Fitting a minibinder to the sheet face of an Ig-like domain

A β-sheet face poses a mixed chemical problem: its exposed backbone needs hydrogen-bond partners, its aromatic and aliphatic side chains need cover, and the charges around them must stay solvated or paired. Here the sheet belonged to an Ig-like domain-containing protein from Characiphysae. All structures and effects on binding were computed with a model, and none was measured.

Target sequence: CKSMDPISPDQSSISITKGSTITLSCTYTVSARSLHWYQQKPGSRPEFLILIIESTKDVTRAQQPDPRLSIKLHKKEQKVDLEISSNAVSDSALYYCALEPTVTETHQALY

Starting binder sequence: SGEERVFEDENGNLVAEYIGDDGTVVIMQQPASNLSPEEKELRKEDLRYALEIAIEAVKKEKAKKKKQ

Backbone model:
């Protein structure tokens, strides 16, 4: 991979089949404290969906959580997944991943 | 308070970064190589907004730990 970015989505877009389960993935290259997913539906501003604390796997969800969403951390591959079950066409959106690096990685990642 | 930056990297990806006075750092990235220059500018605006939402989420999570 030519990307040196601390976090990168594995896919740029998705096709939604009604009733399916979709897994979106991002790969991170730095030590992370938390990993996050955000959604932007057409015509709307981005909104927070879910985050996971890398060390404890503790999960924080948005205020009105969508029960179809789950987050899965693959520490060995440095990959974080958002799984969306029972999809509808309305789940077609832009999805964003984000991270908060650890303090040690922050000092090393001065670009 | 802190500094927010949204920029295009060498690979045509859009990157949003926040570095706060309290040591909080948040980083987001979106592939943008297939976007027109106009589309990239619109995406940067949305990415900045998403970054601000992410900063709030991190601060809220940290604040919950301090109230223990």
């Amino acid at each position: 991979c030519k990307s040196m970015d601390p976090i990168s989505p594995d896919q740029s877009s998705i096709s939604i089949t009604k009733g399916s389960t979709i897994t979106l993935s991002c790969t991170y290259t730095v030590s992370a404290r938390s990993l996050h997913w955000y959604q932007q539906k057409p015509g709307s501003r981005p909104e927070f969906l879910i985050l996971i604390i890398e060390s404890t796997k503790d999960v924080t969800r948005a205020q009105q959580p969508d029960p179809r969403l789950s987050i899965k951390l693959h520490k060995k591959e440095q990959k974080v997944d958002l799984e969306i079950s029972s999809n509808a066409v309305s789940d077609s959106a832009l999805y964003y991943c984000a991270l908060e690096p650890t303090v040690t990685e922050t000092h090393q990642a001065l670009y | 308070s802190g500094e927010e930056r949204v920029f295009e990297d060498e690979n045509g990806n859009l990157v949003a970064e926040y570095i706060g006075d309290d040591g909080t750092v948040v980083i987001m990235q979106q592939p943008a190589s297939n976007l027109s220059p106009e589309e990239k500018e619109l995406r940067k605006e949305d990415l900045r907004y998403a970054l601000e939402i992410a900063i709030e989420a991190v601060k809220k999570e940290k604040a919950k730990k301090k109230k223990q």

The 68-residue binder laid its third strand alongside the target's Leu99 and its helix across the target's Tyr38, Pro46 and Tyr96. Each design was compared with the reference, the best design so far, which was initially the starting sequence.

The first design combined S1M, N11D and E61A. In the binder's loops, Ser1 had no steady contact and Asn11 grazed the target's Lys2 and Ser3, while the helical Glu61 formed a salt bridge with target Arg33 and lay against Ile53. The design was predicted to bind much worse. Met1 and Asp11 made little or no contact, and Ala61 reached neither former partner. Shortening residue 61 was a plausible cause, although the mutations were not separated.

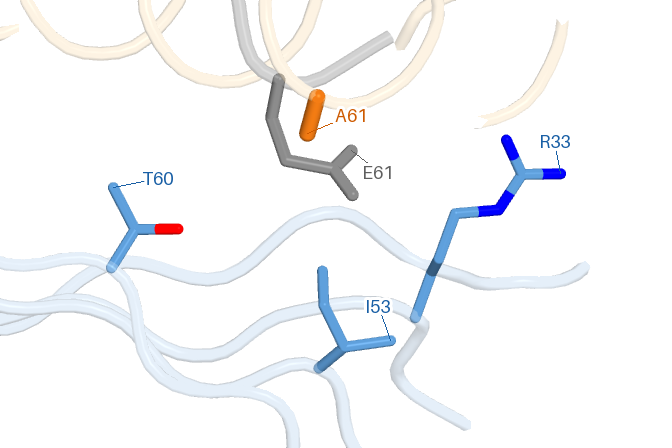
E61A near target Arg33, Ile53 and Thr60, with the old side chain gray, the new one orange and target residues blue. Throughout, dashed lines are the polar contacts of just the one model drawn; a bond that most other predictions lack is treated as absent in the text.

K65R altered a lysine near the end of the helix that had no steady target contact. It was predicted to be tolerated, with no gain. Arg65 approached the target's Arg33, a meeting of like charges that apparently cost little.

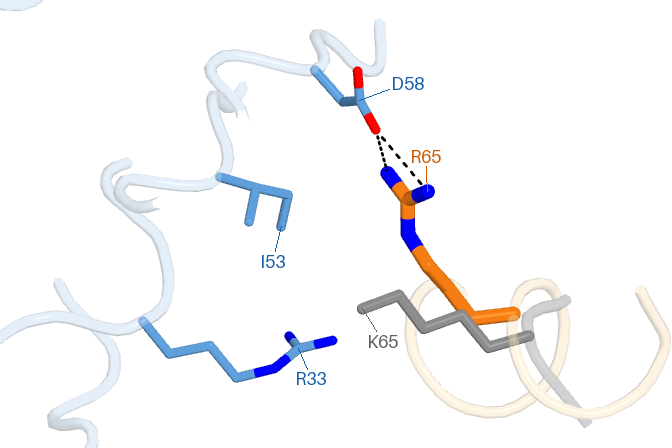
K65R with target Arg33, Ile53 and Asp58.

I19T put a polar side chain in the second strand, where Ile19 had no lasting contact with the target. Predicted binding was essentially unchanged. Thr19 also stayed clear, which probably explained the indifference.

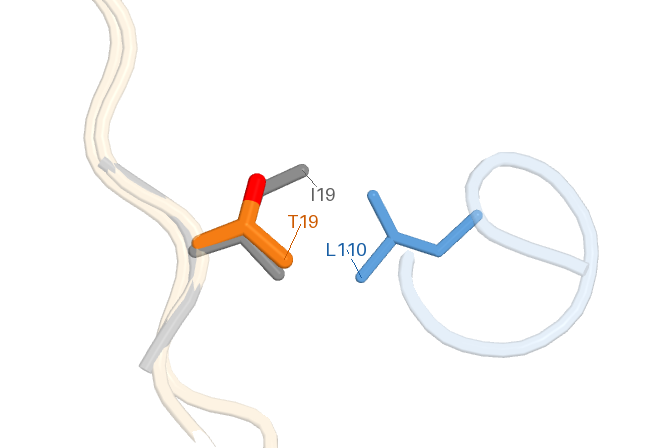
I19T with target Leu110.

A50Y replaced a helical alanine that rested on target Pro46. By the model, this design was far less likely to bind. No reliable pose emerged, suggesting that a phenol ring could not fit where a methyl group had sat.

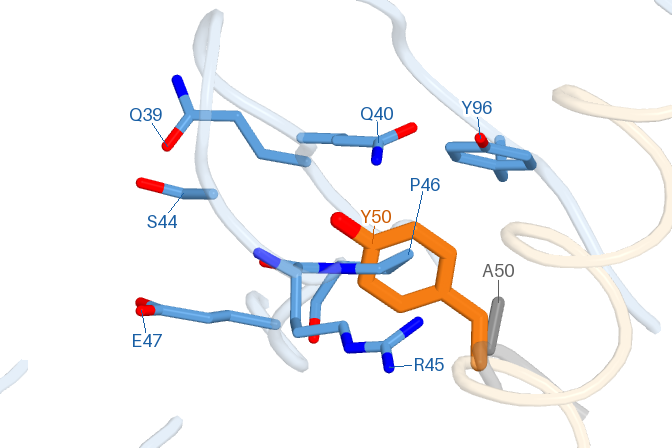
A50Y overlaid on the reference pose, with target Gln40, Arg45, Pro46, Tyr96 and neighboring residues.

The next design carried N13H, V26S and E61W. The strand residues Asn13 and Val26 only brushed target Asp5 and Leu99, respectively, and Glu61 paired with Arg33. Together the mutations were predicted to be severely damaging. The binder shifted, with His13 on target Pro9, Ser26 touching Pro6 and bonding to the Leu99 backbone, and Trp61 on Leu51 and Ile53. These contacts apparently did not make up for the displaced strand and lost polar pairing, but no single mutation could be blamed.

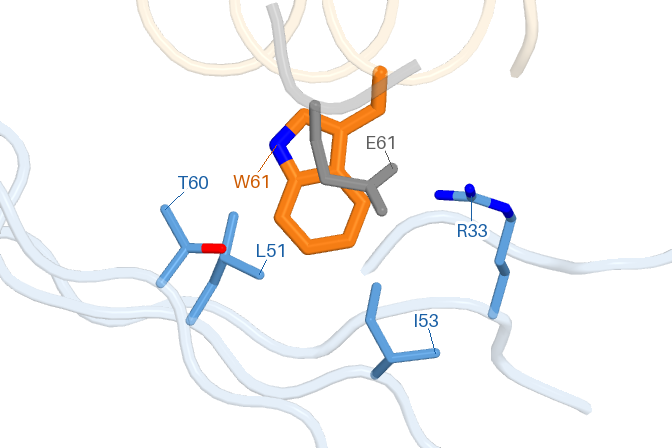
E61W with target Arg33, Leu51, Ile53 and Thr60.

A50M placed a flexible side chain at the alanine facing target Pro46. The design was predicted to bind much more weakly. Met50 touched Tyr38 and Tyr96 as well as Pro46, yet the binder's Arg43 left target Leu94. Taken with the tyrosine result, this suggested that the helix needed a small residue here to seat properly.

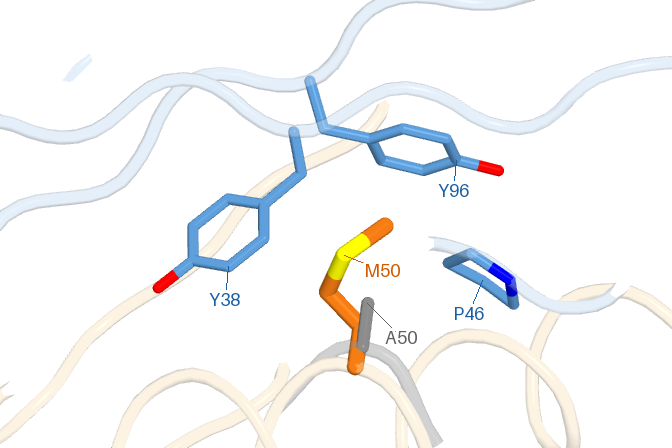
A50M with target Tyr38, Pro46 and Tyr96.

Q29T changed a third-strand glutamine that hydrogen-bonded to target Asp5 and touched Ser8. It was predicted to be advantageous, and this design became the reference. Thr29 lay against Ile7, Ser8 and Pro9, and its backbone bonded to that of Cys97, while the binder's Ile27 gained contact with target Ile7 and Pro101. Threonine is short, β-branched and well suited to strands, so it may have let the two chains pair more closely.

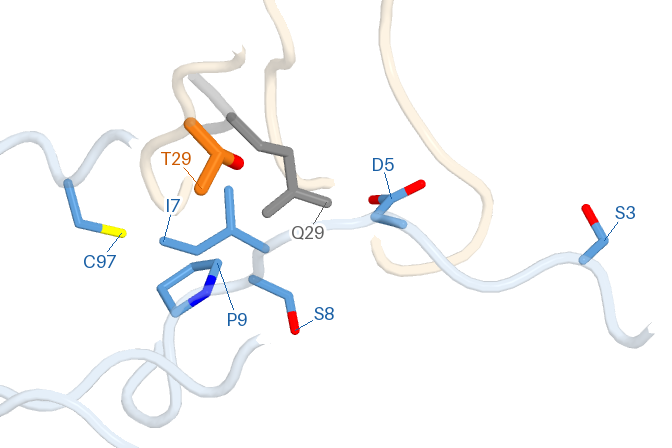
Q29T with target Ser3, Asp5, Ile7, Ser8, Pro9 and Cys97.

With Thr29 in place, A54L enlarged a helical alanine that sat on target Tyr38. The model predicted worse binding. Leu54 met His36 instead, and farther along the helix Glu61 lost target Ile53 while Lys62 lost Arg33 and Glu100. The added bulk probably nudged the helix out of position.

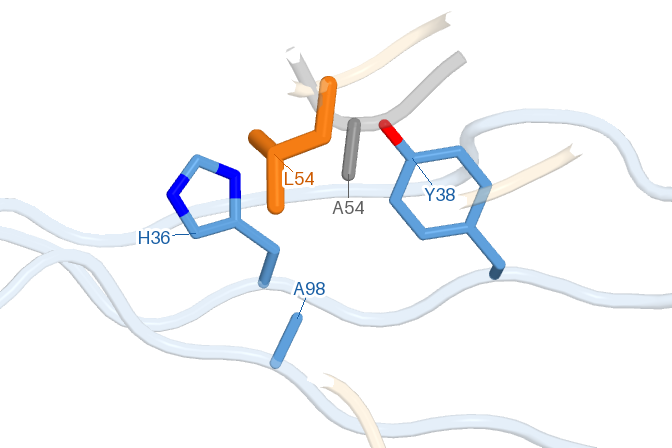
A54L with target His36, Tyr38 and Ala98.

K65R was then tested in the new reference, where Lys65 just reached target Arg33. It again made no appreciable difference to predicted binding. Arg65 lay near the like charge of Arg33 without finding a favorable partner.

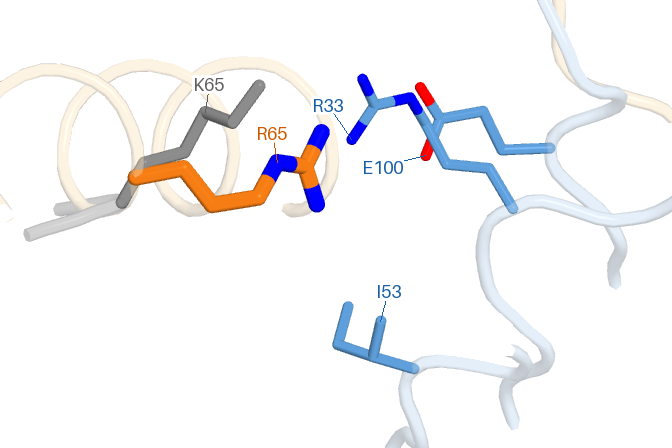
K65R with target Arg33, Ile53 and Glu100.

I19V trimmed the second-strand isoleucine, which in this reference touched target Leu110. The mutation was predicted to be tolerated. Val19 kept that hydrophobic contact, so the extra carbon seemed dispensable.

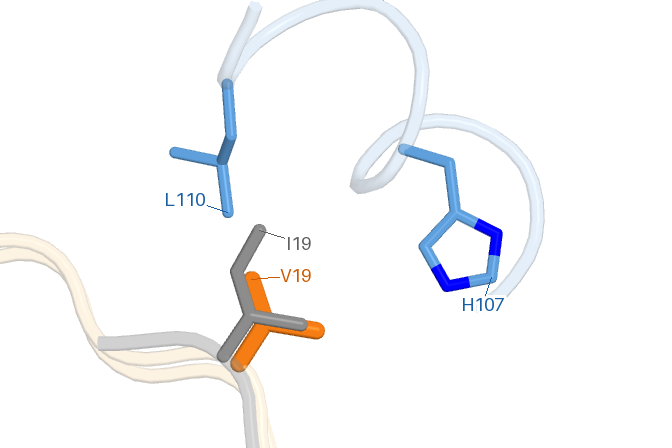
I19V with target His107 and Leu110.

K62R exchanged a helical lysine that lay against target Arg33 and formed a salt bridge with Glu100. By the model, the design was about as likely to bind as the reference. Arg62 only skimmed both residues, implying that this salt bridge contributed little.

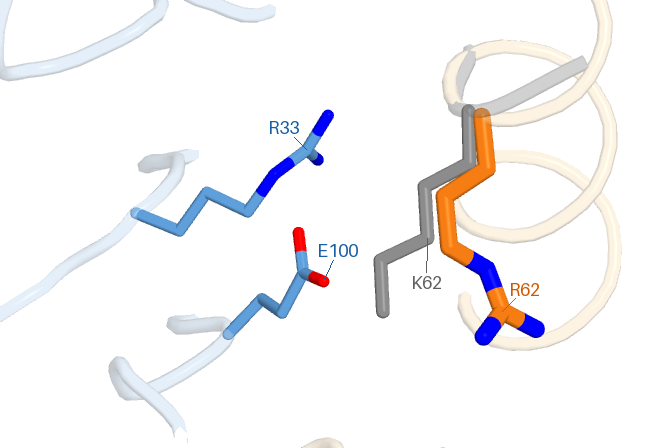
K62R with target Arg33 and Glu100.

E61Q removed the charge from the glutamate that paired with target Arg33 and now touched both Leu51 and Ile53. Predicted binding held level. Gln61 hydrogen-bonded to Arg33 and stayed on Ile53, so a neutral polar group of similar length appeared to serve as well as the carboxylate.

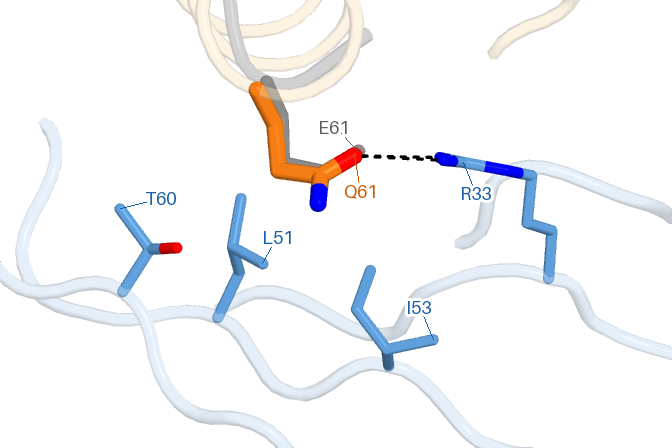
E61Q with target Arg33, Leu51, Ile53 and Thr60.

T29L replaced the threonine that lay along target residues 7 to 9 and bonded to the Cys97 backbone. The design was predicted to bind about equally well. Leu29 gave up those contacts for Asp5, while the binder's Phe7 and Val15 met target Tyr111 and its Asn13 hydrogen-bonded to Asp5. These gains may have offset the losses, and the bond to Cys97 was evidently not indispensable.

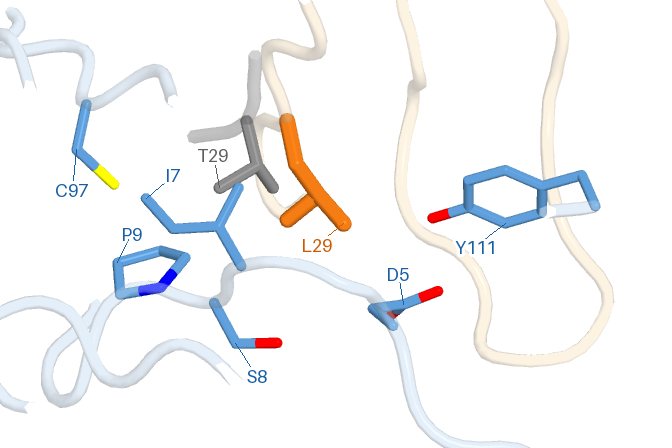
T29L with target Asp5, Ile7, Ser8, Pro9, Cys97 and Tyr111.

Another design combined Y49E, E61Q and K65R along the helix. Tyr49 had rested on target Arg45 and Pro46, Glu61 had paired with Arg33, and Lys65 had grazed that same arginine. The combination was predicted to bind more tightly and became the reference. Glu49 kept the tyrosine's contacts and added a salt bridge to Arg45. Gln61 touched Leu51 and hydrogen-bonded to Thr60, while Arg65 lay against Arg33 and took over the salt bridge to Glu100 from the binder's Lys62. Since E61Q and K65R had each been neutral alone, Y49E was a likely contributor, but it was never tested singly and the mutations may have cooperated.

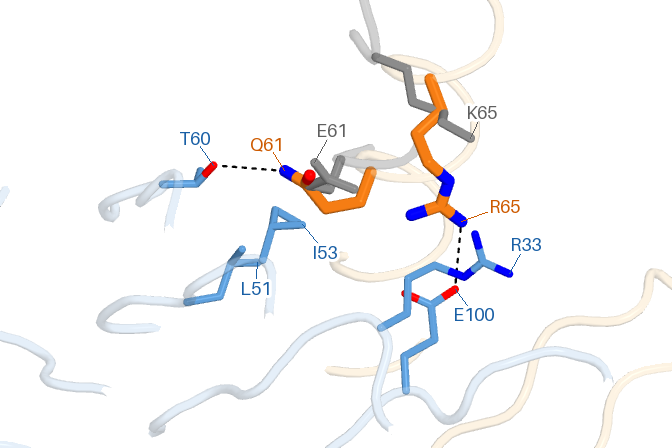
E61Q and K65R with target Arg33, Leu51, Ile53, Thr60 and Glu100.

In that background, F7Y added a hydroxyl to a first-strand phenylalanine with no steady target contact. The prediction hardly moved. Tyr7 only brushed target Asp5, probably too lightly to matter.

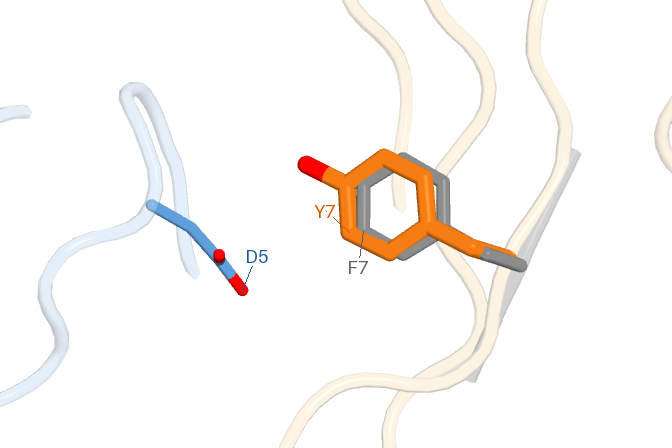
F7Y with target Asp5.

P31A, E52R and K62R were introduced together. Pro31, in the third strand, touched target Pro9, Gln11 and Ser12, whereas on the helix Glu52 had no regular partner and Lys62 scarcely reached Glu100. The set was predicted to be tolerated, without improvement. Ala31 retained Pro9 and Ser12, Arg52 stayed away from the target, and Arg62 remained marginal, so most of the interface was preserved.

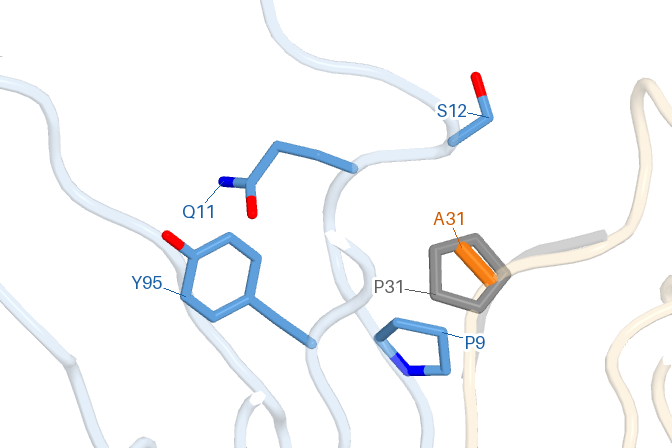
P31A with target Pro9, Gln11, Ser12 and Tyr95.

The best design overall therefore carried Q29T, Y49E, E61Q and K65R. It was predicted to bind far better than the starting binder, and its interface was modelled with confidence.

Final binder sequence: SGEERVFEDENGNLVAEYIGDDGTVVIMTQPASNLSPEEKELRKEDLREALEIAIEAVKKQKAKRKKQ

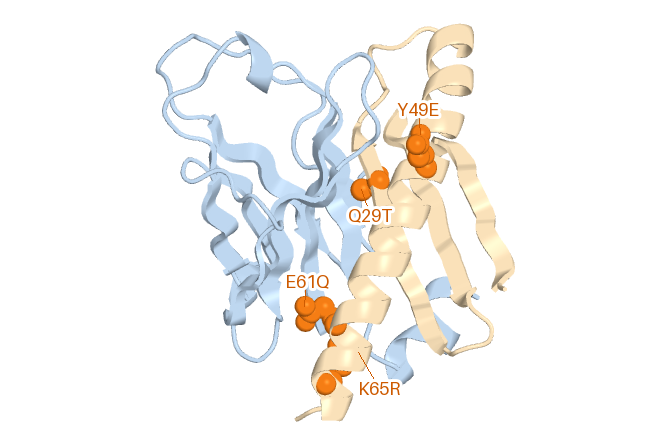
The final complex, with the target pale blue, the binder pale orange and the side chains that differ from the start as orange spheres.

For this target, the predictions favored a paired strand beside a closely seated helix. In the strand, binder Ile27 bonded to the target's Leu99 backbone and covered nearby hydrophobic residues, and Met28 lay on Tyr38, Tyr96 and Ala98, although neither binder position was varied. Position 29 did better with threonine than glutamine, and leucine served about as well as threonine. On the helix, positions 50 and 54 favored alanine over the target's Pro46, Tyr96 and Tyr38, flanked by the hydrophobic Leu47 and Ile53.

At the polar rim, the favored combination was glutamate at 49 facing target Arg45, glutamine at 61 near Thr60, and arginine at 65 reaching Glu100. The substitutions tried at binder positions 7, 19, 31, 52 and 62 made little difference. The predictions argued against added bulk at 50 or 54, even when it created new contacts, and, less certainly, against giving up a long polar side chain at 61 for alanine or tryptophan.